Student: The target is a DUF4352 domain-containing protein from Methanothrix, possibly just one domain of it: MCTGDGISKKKIGYSEPAPGKIYLLIPVTVENQGYEEFPLSPYQFKLTVDKVKYDSAALSYTMSQAGLVPLESVELQDGGKISGYISFEVPASTTDYELSYDTWAWEDYDVKLRKC

The starting design is a 94-residue minibinder: GVRMTPEEIIETIREVVEDLGPIVITLNPFNDGKKRYMVTVEYVKDGKEFAIVLNFKQINKDPEKPVFEVRAKIYNYSEEAEELKAKILKELLQ

The two are predicted to dock like this:
């Protein structure tokens, strides 16, 4: 998997984050190299900001309405590749963050995250 | 446990949610083909969006009569999401 630079937004469509928060949109590209099938879920991504781990803001339809391509929940065959945005609601002061993929249900998969 | 096949799980969830407007249900099977599944229920109403993600792990060895442990998590918490999650789990756990 590789990530692009995050995009900060004060709102997406009609959705606004809680006071003191922003939406951070992270473009991700996922490629399955060698597994017969890889079950991709955007909900397995976590974002760590100042040692606090955040879940996805679950804004797939909202992003689509705003003309953004959300990362889809799909099964990737070997050689399959998909890209899309993952959304997080994080403190407005956020400058540094770390993306991770929680594999507790899929512990047989070796998931590598790098910058594109 | 949930005493259903993956197909019965999806059918049960569809029946619970069919009156709630535009809902996306995604099934992601993985690893060994039939032992673990993720079902995502995405819902949008009145400009509000939430998701309920249900993880199923088979806890017995009979593929013809599987029994799953289920874990469910709400993304974008609301009372409506909690009520829907509770309704889904009630129908799955009978």
């Amino acid at each position: 998997m590789c990530t692009g630079d995050g995009i900060s937004k004060k709102k997406i469509g009609y959705s606004e984050p809680a006071p003191g928060k922003i939406y951070l949109l992270i473009p991700v590209t996922v490629e399955n190299q060698g597994y017969e099938e890889f079950p991709l879920s955007p909900y397995q991504f976590k974002l760590t900001v100042d040692k606090v781990k955040y879940d996805s803001a679950a804004l797939s339809y909202t992003m689509s309405q705003a003309g953004l391509v959300p990362l889809e929940s799909v099964e990737l065959q070997d050689g399959g590749k998909i890209s899309g945005y993952i959304s997080f609601e994080v403190p407005a002061s956020t400058t540094d963050y770390e993306l991770s993929y929680d594999t507790w249900a899929w512990e047989d998969y070796d998931v590598k995250l790098r910058k594109c | 446990g949930v005493r259903m096949t993956p197909e019965e799980i999806i059918e049960t969830i569809r029946e619970v949610v069919e009156d709630l407007g535009p809902i996306v249900i995604t099934l992601n099977p993985f690893n060994d083909g039939k032992k673990r599944y993720m079902v995502t229920v995405e819902y949008v109403k009145d400009g509000k969006e939430f998701a309920i993600v249900l993880n199923f792990k088979q806890i017995n060895k009979d593929p013809e009569k599987p029994v799953f442990e289920v874990r469910a998590k709400i993304y974008n918490y609301s009372e409506e999401a909690e009520e829907l999650k509770a309704k889904i789990l009630k129908e799955l756990l009978q």

Where do they meet?

Tutor: Four binder strands lie against the target's helical Tyr43 and Ser60 to Thr62, strand residues including Pro39 and Glu75, and loops carrying Asp55, Ser73 and Trp104 to Tyr109. All structures and binding effects here are computed predictions, not experimental measurements. Each round mutates the binder and is compared with the baseline, the best design so far.

Student: What does tyrosine in place of Pro22 do, with arginine for Val24 and glutamine for Glu69?

Tutor: None of the original residues has a steady target contact. The mutant outperforms the start in silico and becomes the baseline. Arg24 forms a salt bridge with the target's Glu72 and Gln69 rests against its Trp106, while Tyr22 shows no stable contact here. The added contacts may help, but their contributions cannot be separated.

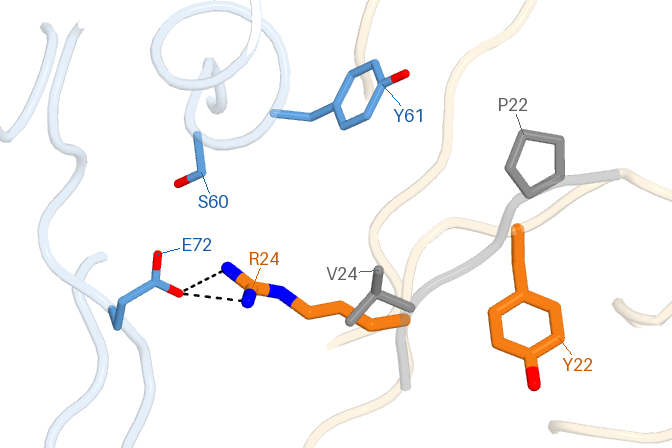
Arginine replaces Val24 and tyrosine replaces Pro22 near target Ser60, Tyr61 and Glu72, with old side chains gray, new ones orange and target residues blue. These views use one predicted model apiece and draw its polar contacts as dashes; a bond that most other predictions lack is treated as absent in the text.

Student: And serine in place of Phe50, phenylalanine for Tyr75, and glutamate back at 69?

Tutor: Phe50 has no lasting contact, Gln69 touches the target's Trp106, and Tyr75 lies against its Tyr43 and Asp55. Computed binding goes up, and all three are kept. Glu69 and Phe75 retain those partners, Ser50 grazes target Ala58, and binder Asn28 gains a hydrogen bond to target Glu75. Such small shifts leave the cause unclear.

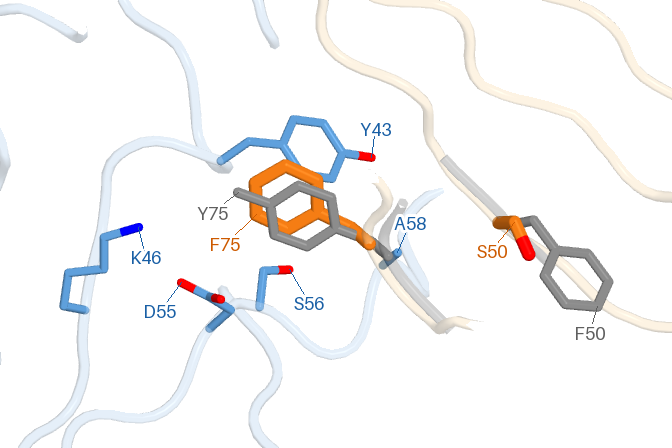
Phenylalanine replaces Tyr75 and serine replaces Phe50, beside target Tyr43, Asp55 and Ala58.

Student: What about tyrosine in place of Phe30 and leucine for Phe75?

Tutor: Phe30 sits against the target's Pro39 and Trp104, and Phe75 against its Tyr43 and Asp55. The pair comes out far behind in the prediction and is dropped. Leu75 keeps the same neighbours, but Tyr30 shifts to target Gln44 and Tyr109. Binder Tyr22, which touches target Tyr61 in the baseline, loses that contact. The added hydroxyl or the missing ring could be responsible.

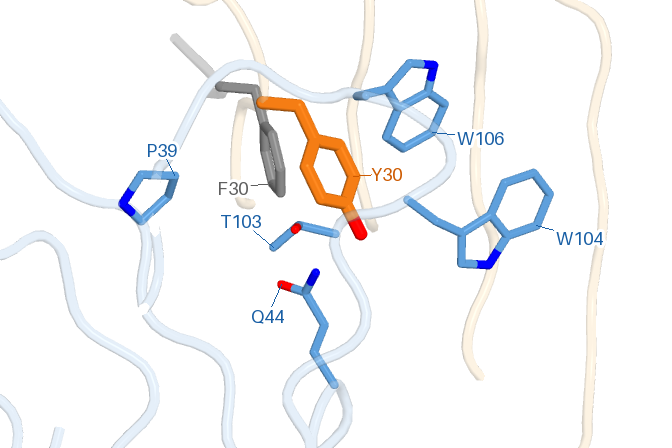
Tyrosine replaces Phe30 near target Pro39, Gln44 and Trp104.

Student: Isoleucine in place of Asn28, on its own?

Tutor: Asn28, on the first strand, touches the target's Pro39 and hydrogen-bonds to its Ser73, Glu75 and Val74 backbone. The mutation is predicted to strengthen binding and joins the baseline. Ile28 gives up those bonds and nestles against Pro39, Ser73 and Val74. Burying nonpolar surface probably pays better here than hydrogen bonds that water could also supply.

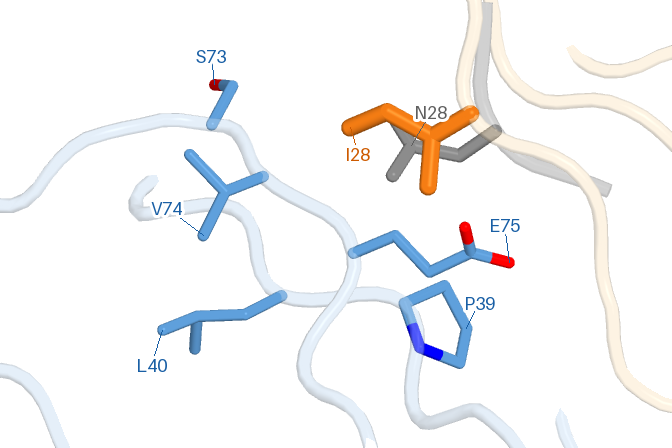
Isoleucine replaces Asn28 among target Pro39, Ser73, Val74 and Glu75.

Student: Then arginine in place of Ile28, glutamine for Met38 and asparagine for Thr40?

Tutor: Ile28 fills the patch just described, while on the second strand Met38 touches the target's Ser41 and Thr40 its Tyr43. Computed binding goes down, so the baseline stays. Arg28 hydrogen-bonds to the Pro39 backbone but leaves Ser73 and Val74, Gln38 makes only glancing contacts, and Asn40 bonds to Ser73. Again, polar bonds seem a poor trade for packing.

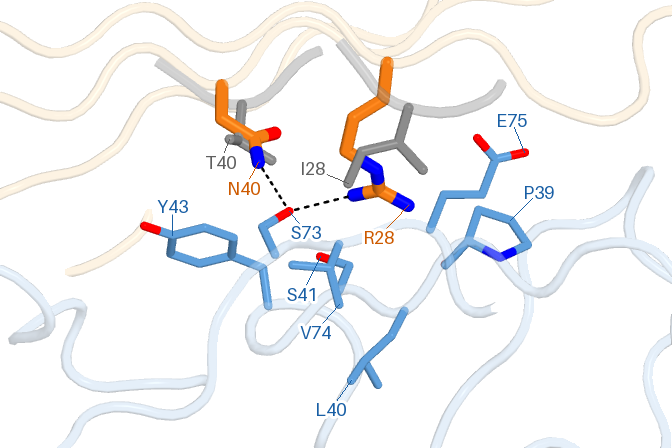
Arginine replaces Ile28 and asparagine replaces Thr40, near target Pro39, Tyr43 and Ser73.

Student: How about alanine in place of Tyr22 and serine for Ile28?

Tutor: Tyr22 leans on the target's Tyr61, and Ile28 on its Pro39, Ser73 and Val74. This design underperforms in silico and is set aside. Neither new residue keeps a steady contact, presumably because both are too short.

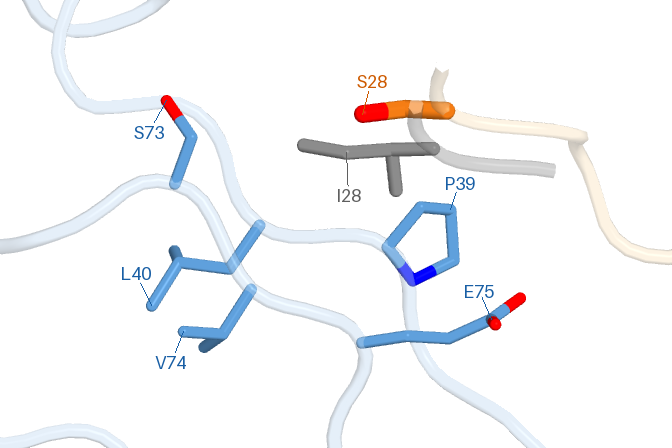
Serine replaces Ile28 beside target Pro39, Ser73 and Val74.

Student: Glutamine in place of Glu42?

Tutor: Glu42, on the second strand, hydrogen-bonds to the target's Tyr43 and Ser60. The swap is predicted to weaken binding and is not kept. Gln42 only brushes those residues and target Tyr61. With size nearly unchanged, the likely difference is that a charged carboxylate accepts bonds from hydroxyls better than an amide does.

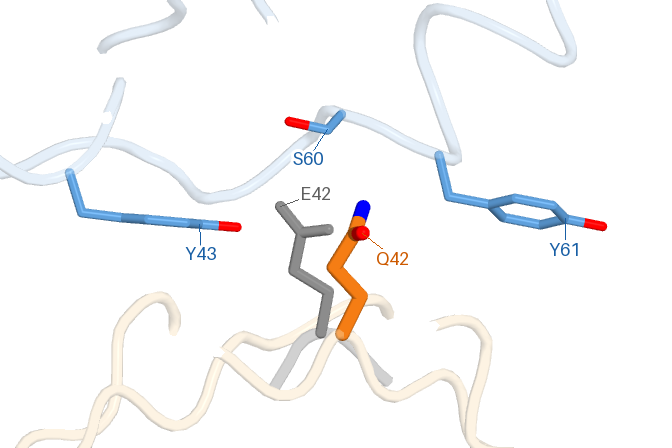
Glutamine replaces Glu42 near target Tyr43, Ser60 and Tyr61.

Student: What happens with lysine in place of Glu49?

Tutor: Glu49, on the third strand, touches the target's Ala58 and Leu59 and hydrogen-bonds to its Ser60, Tyr61 and Thr62 backbone, plus the Thr62 side chain. Computed binding drops sharply, and the mutant is discarded. No reliable bound arrangement emerges. The glutamate probably caps the start of that helix, where exposed backbone NH groups favor a negative acceptor, and lysine is a positive donor.

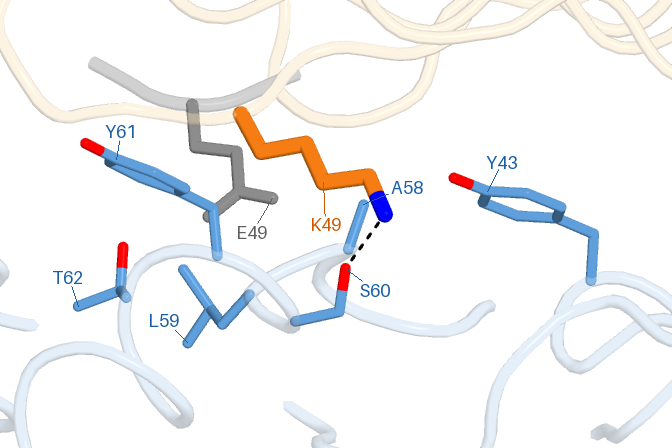
Lysine replaces Glu49 by target Ala58 to Thr62.

Student: And glycine in place of Asn31?

Tutor: This loop residue touches the target's Glu37. Computed binding is about unchanged, so the baseline stands. Gly31 skims target Tyr109, binder Lys34 gains salt bridges to target Glu37 and Glu75, and binder Pro29 loses Glu75. Gains and losses may cancel.

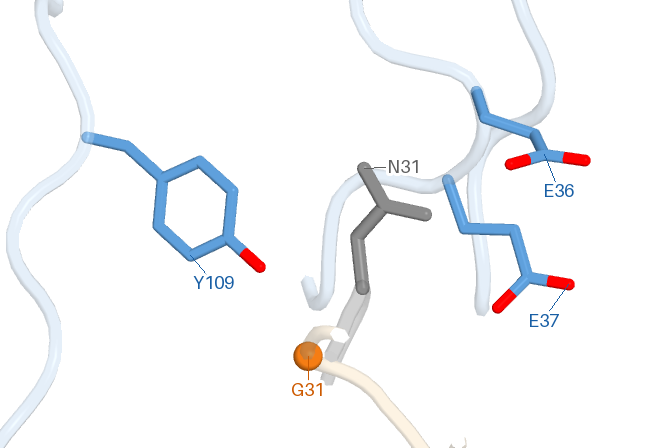
Glycine replaces Asn31 near target Glu36, Glu37 and Tyr109.

Student: Suppose lysine goes in place of Arg36, tyrosine replaces Glu49 and isoleucine replaces Glu69?

Tutor: Arg36 bonds to the target's Trp106 backbone and forms a salt bridge with its Asp108. Glu49 holds the target's Ser60 to Thr62, and Glu69 touches its Trp106. The trio underperforms badly in silico and is dropped. Its placement on the target is too uncertain to read contacts. Losing Glu49 is the leading suspect, given what lysine does there alone.

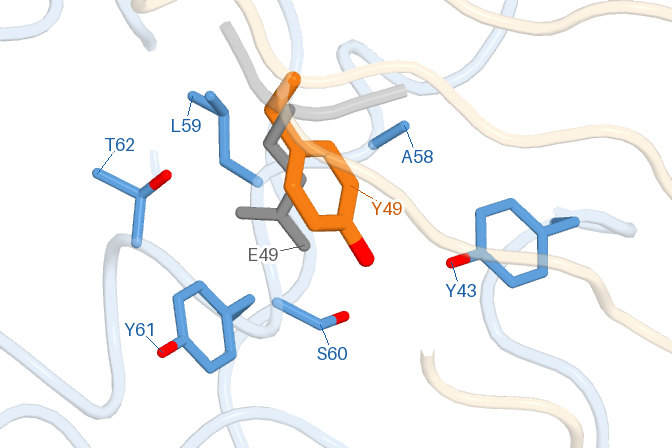
Tyrosine replaces Glu49 by target Ala58 to Thr62.

Student: Isoleucine in place of Thr40, with glutamate for both Ala51 and Arg71?

Tutor: Thr40 and Ala51 lie against the target's Tyr43, and Arg71 against its Trp106. These mutations are predicted to weaken binding greatly, and none is kept. Ile40 still touches Tyr43 and Glu51 hydrogen-bonds to it, but binder Glu42 loses its hold on that tyrosine and Glu71 has no steady partner. Crowding around Tyr43 is plausible, as is a cost from leaving Trp106.

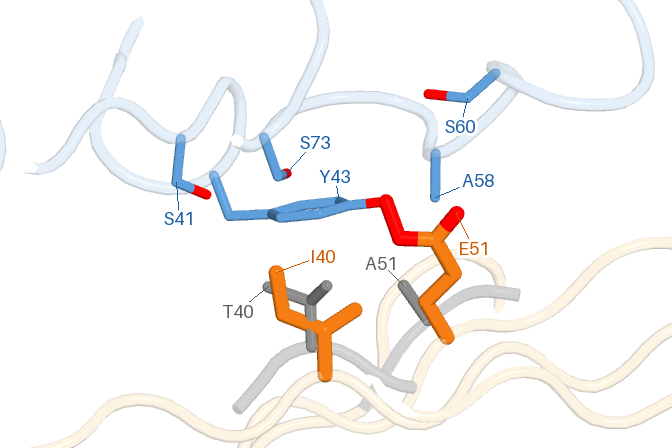
Glutamate replaces Ala51 and isoleucine replaces Thr40, around target Tyr43.

Student: What of tyrosine in place of Phe30, histidine for Glu42 and aspartate for Glu49?

Tutor: In this baseline Phe30 touches the target's Pro39 and Glu107, Glu42 bonds to its Tyr43 and Ser60, and Glu49 to its Ser60 through Thr62. The design comes out far behind in the prediction and is dropped. Asp49 preserves glutamate's contacts, His42 keeps Ser60 but loses Tyr43, and Tyr30 touches Pro39 and Trp104. The lost Tyr43 bond may matter, though no mutation is isolated.

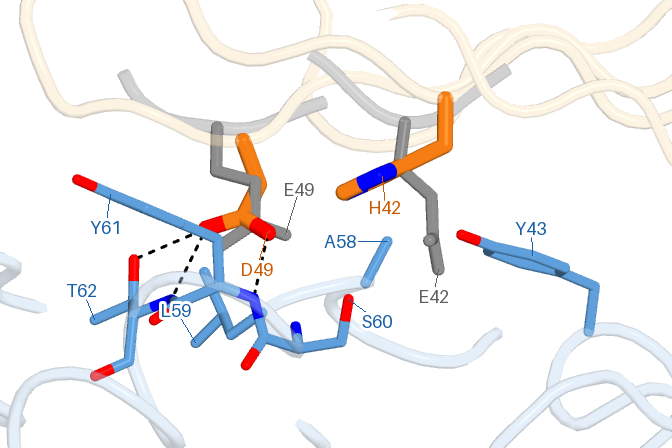
Aspartate replaces Glu49 and histidine replaces Glu42, near target Tyr43 and Ser60 to Thr62.

Student: Glutamate in place of Arg24 and methionine for Ala72?

Tutor: Arg24 has its salt bridge to the target's Glu72, and binder Ala72 hardly reaches target Trp104. The pair comes out roughly level in the prediction, leaving the baseline as it is. The bridge disappears, and Met72 makes no closer contact. That suggests the bridge contributes little.

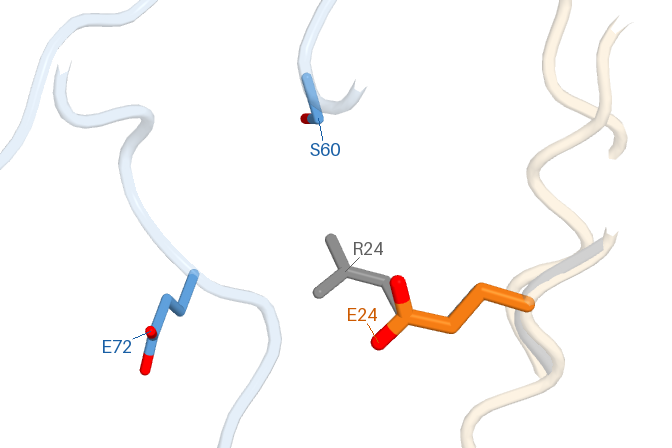
Glutamate replaces Arg24 near target Ser60 and Glu72.

Student: Tyrosine in place of Lys73?

Tutor: Lys73, on the fourth strand, forms a salt bridge with the target's Asp55 and lies against its Trp104, though close to its like-charged Lys46. Computed binding goes down, so lysine stays. Tyr73 finds no steady partner. The bridge and packing apparently outweigh any repulsion.

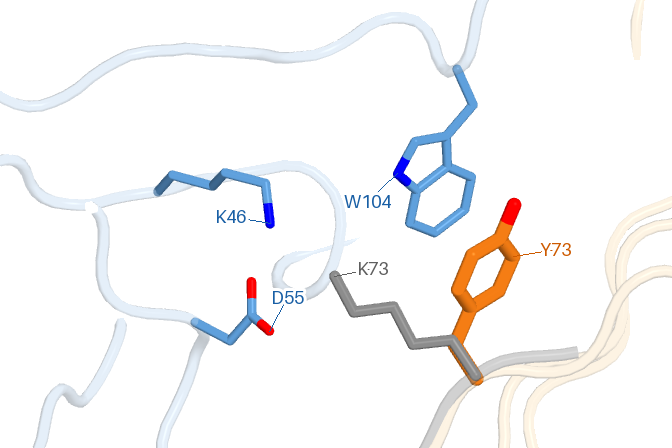
Tyrosine replaces Lys73 near target Lys46, Asp55 and Trp104.

Student: And glycine in place of Asn31 together with lysine for Arg36?

Tutor: Asn31 touches the target's Glu37, while Arg36 engages its Trp106 backbone and Asp108. The combination outperforms in silico and becomes the baseline. Lys36 loses the Asp108 bridge but keeps the backbone bond and now lies against Trp106. Binder Lys34 pairs with target Glu37, and Gly31 makes only faint contacts. Since glycine alone is neutral, the gain probably comes from lysine or from the pairing.

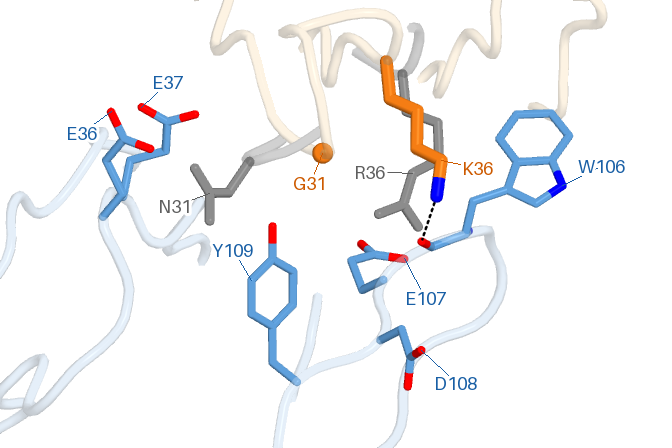
Lysine replaces Arg36 and glycine replaces Asn31, near target Glu37, Trp106 and Asp108.

Student: How about serine in place of Thr26, tyrosine for Pro29 and methionine for Glu69?

Tutor: Thr26 touches the target's Ser73, Pro29 grazes its Glu75, and Glu69 rests on its Trp106. Computed binding falls steeply, and the set is rejected. Tyr29 makes a backbone hydrogen bond to Glu75 and Met69 keeps Trp106, but Ser26 loses contact, and binder Phe30 and Lys34 lose partners too. Removing the rigid proline may unsettle this stretch.

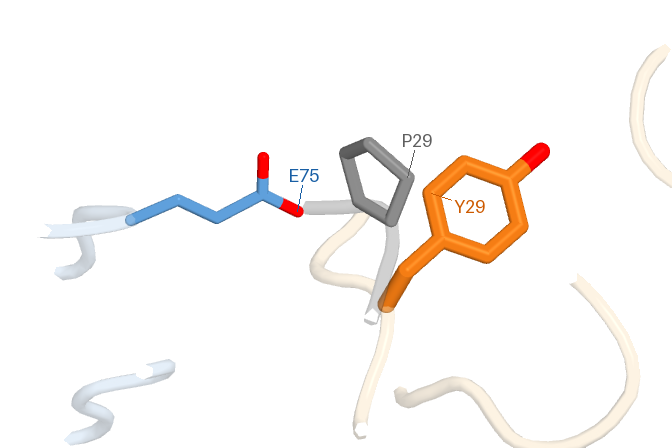
Tyrosine replaces Pro29 beside target Glu75.

Student: Leucine in place of Tyr22 and aspartate for Phe56?

Tutor: Tyr22 lies against the target's Tyr61, and Phe56 scarcely touches its Trp106. The mutant underperforms by a wide margin in silico and is dropped. Neither replacement holds a contact, and binder Lys36 loses its bond to Trp106. Losing the aromatic pairing may hurt, and a charge at 56 could disturb the binder's own core.

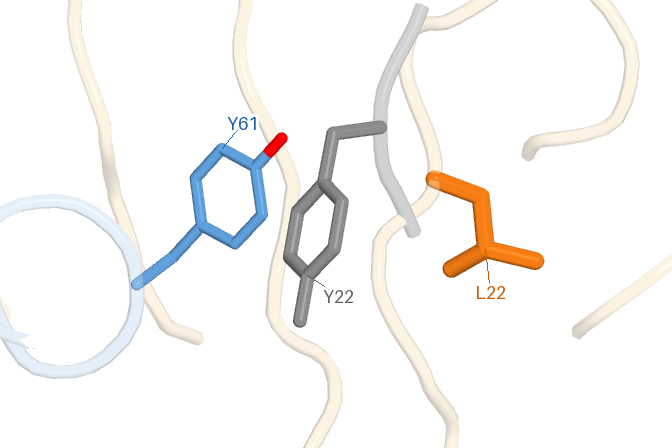
Leucine replaces Tyr22 beside target Tyr61.

Student: Which design is best overall?

Tutor: The baseline carrying Tyr22, Arg24, Ile28, Gly31, Lys36, Ser50 and Phe75. It comes out far ahead of the start in the prediction, with a confidently modelled interface.

Its sequence is: GVRMTPEEIIETIREVVEDLGYIRITLIPFGDGKKKYMVTVEYVKDGKESAIVLNFKQINKDPEKPVFEVRAKIFNYSEEAEELKAKILKELLQ

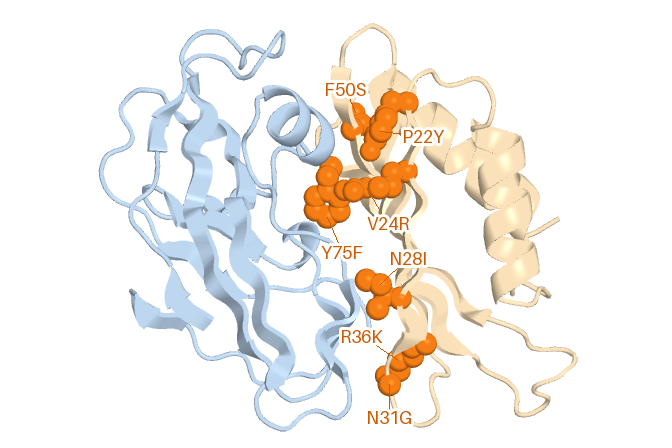
The final complex shows the target in pale blue, the binder in pale orange and side chains that differ from the start as orange spheres.

Student: So what does this target want from a binder?

Tutor: The predictions favor Glu49 at the target's Ser60 to Thr62 backbone, Glu42 at its Tyr43 and Ser60, and Lys73 at its Asp55 and Trp104. They also favor nonpolar Ile28 against target Pro39 and Val74. With less direct evidence, they support aromatic rings at binder positions 22, 30 and 75, compact residues at 40 and 51 beside target Tyr43, and Lys36, paired with Gly31, against target Trp106.

They argue against losing the carboxylate at binder positions 42 or 49, removing the charge at 73, or making 28 polar. An extra hydrogen bond or salt bridge does not reliably improve predicted binding, especially when it costs existing packing.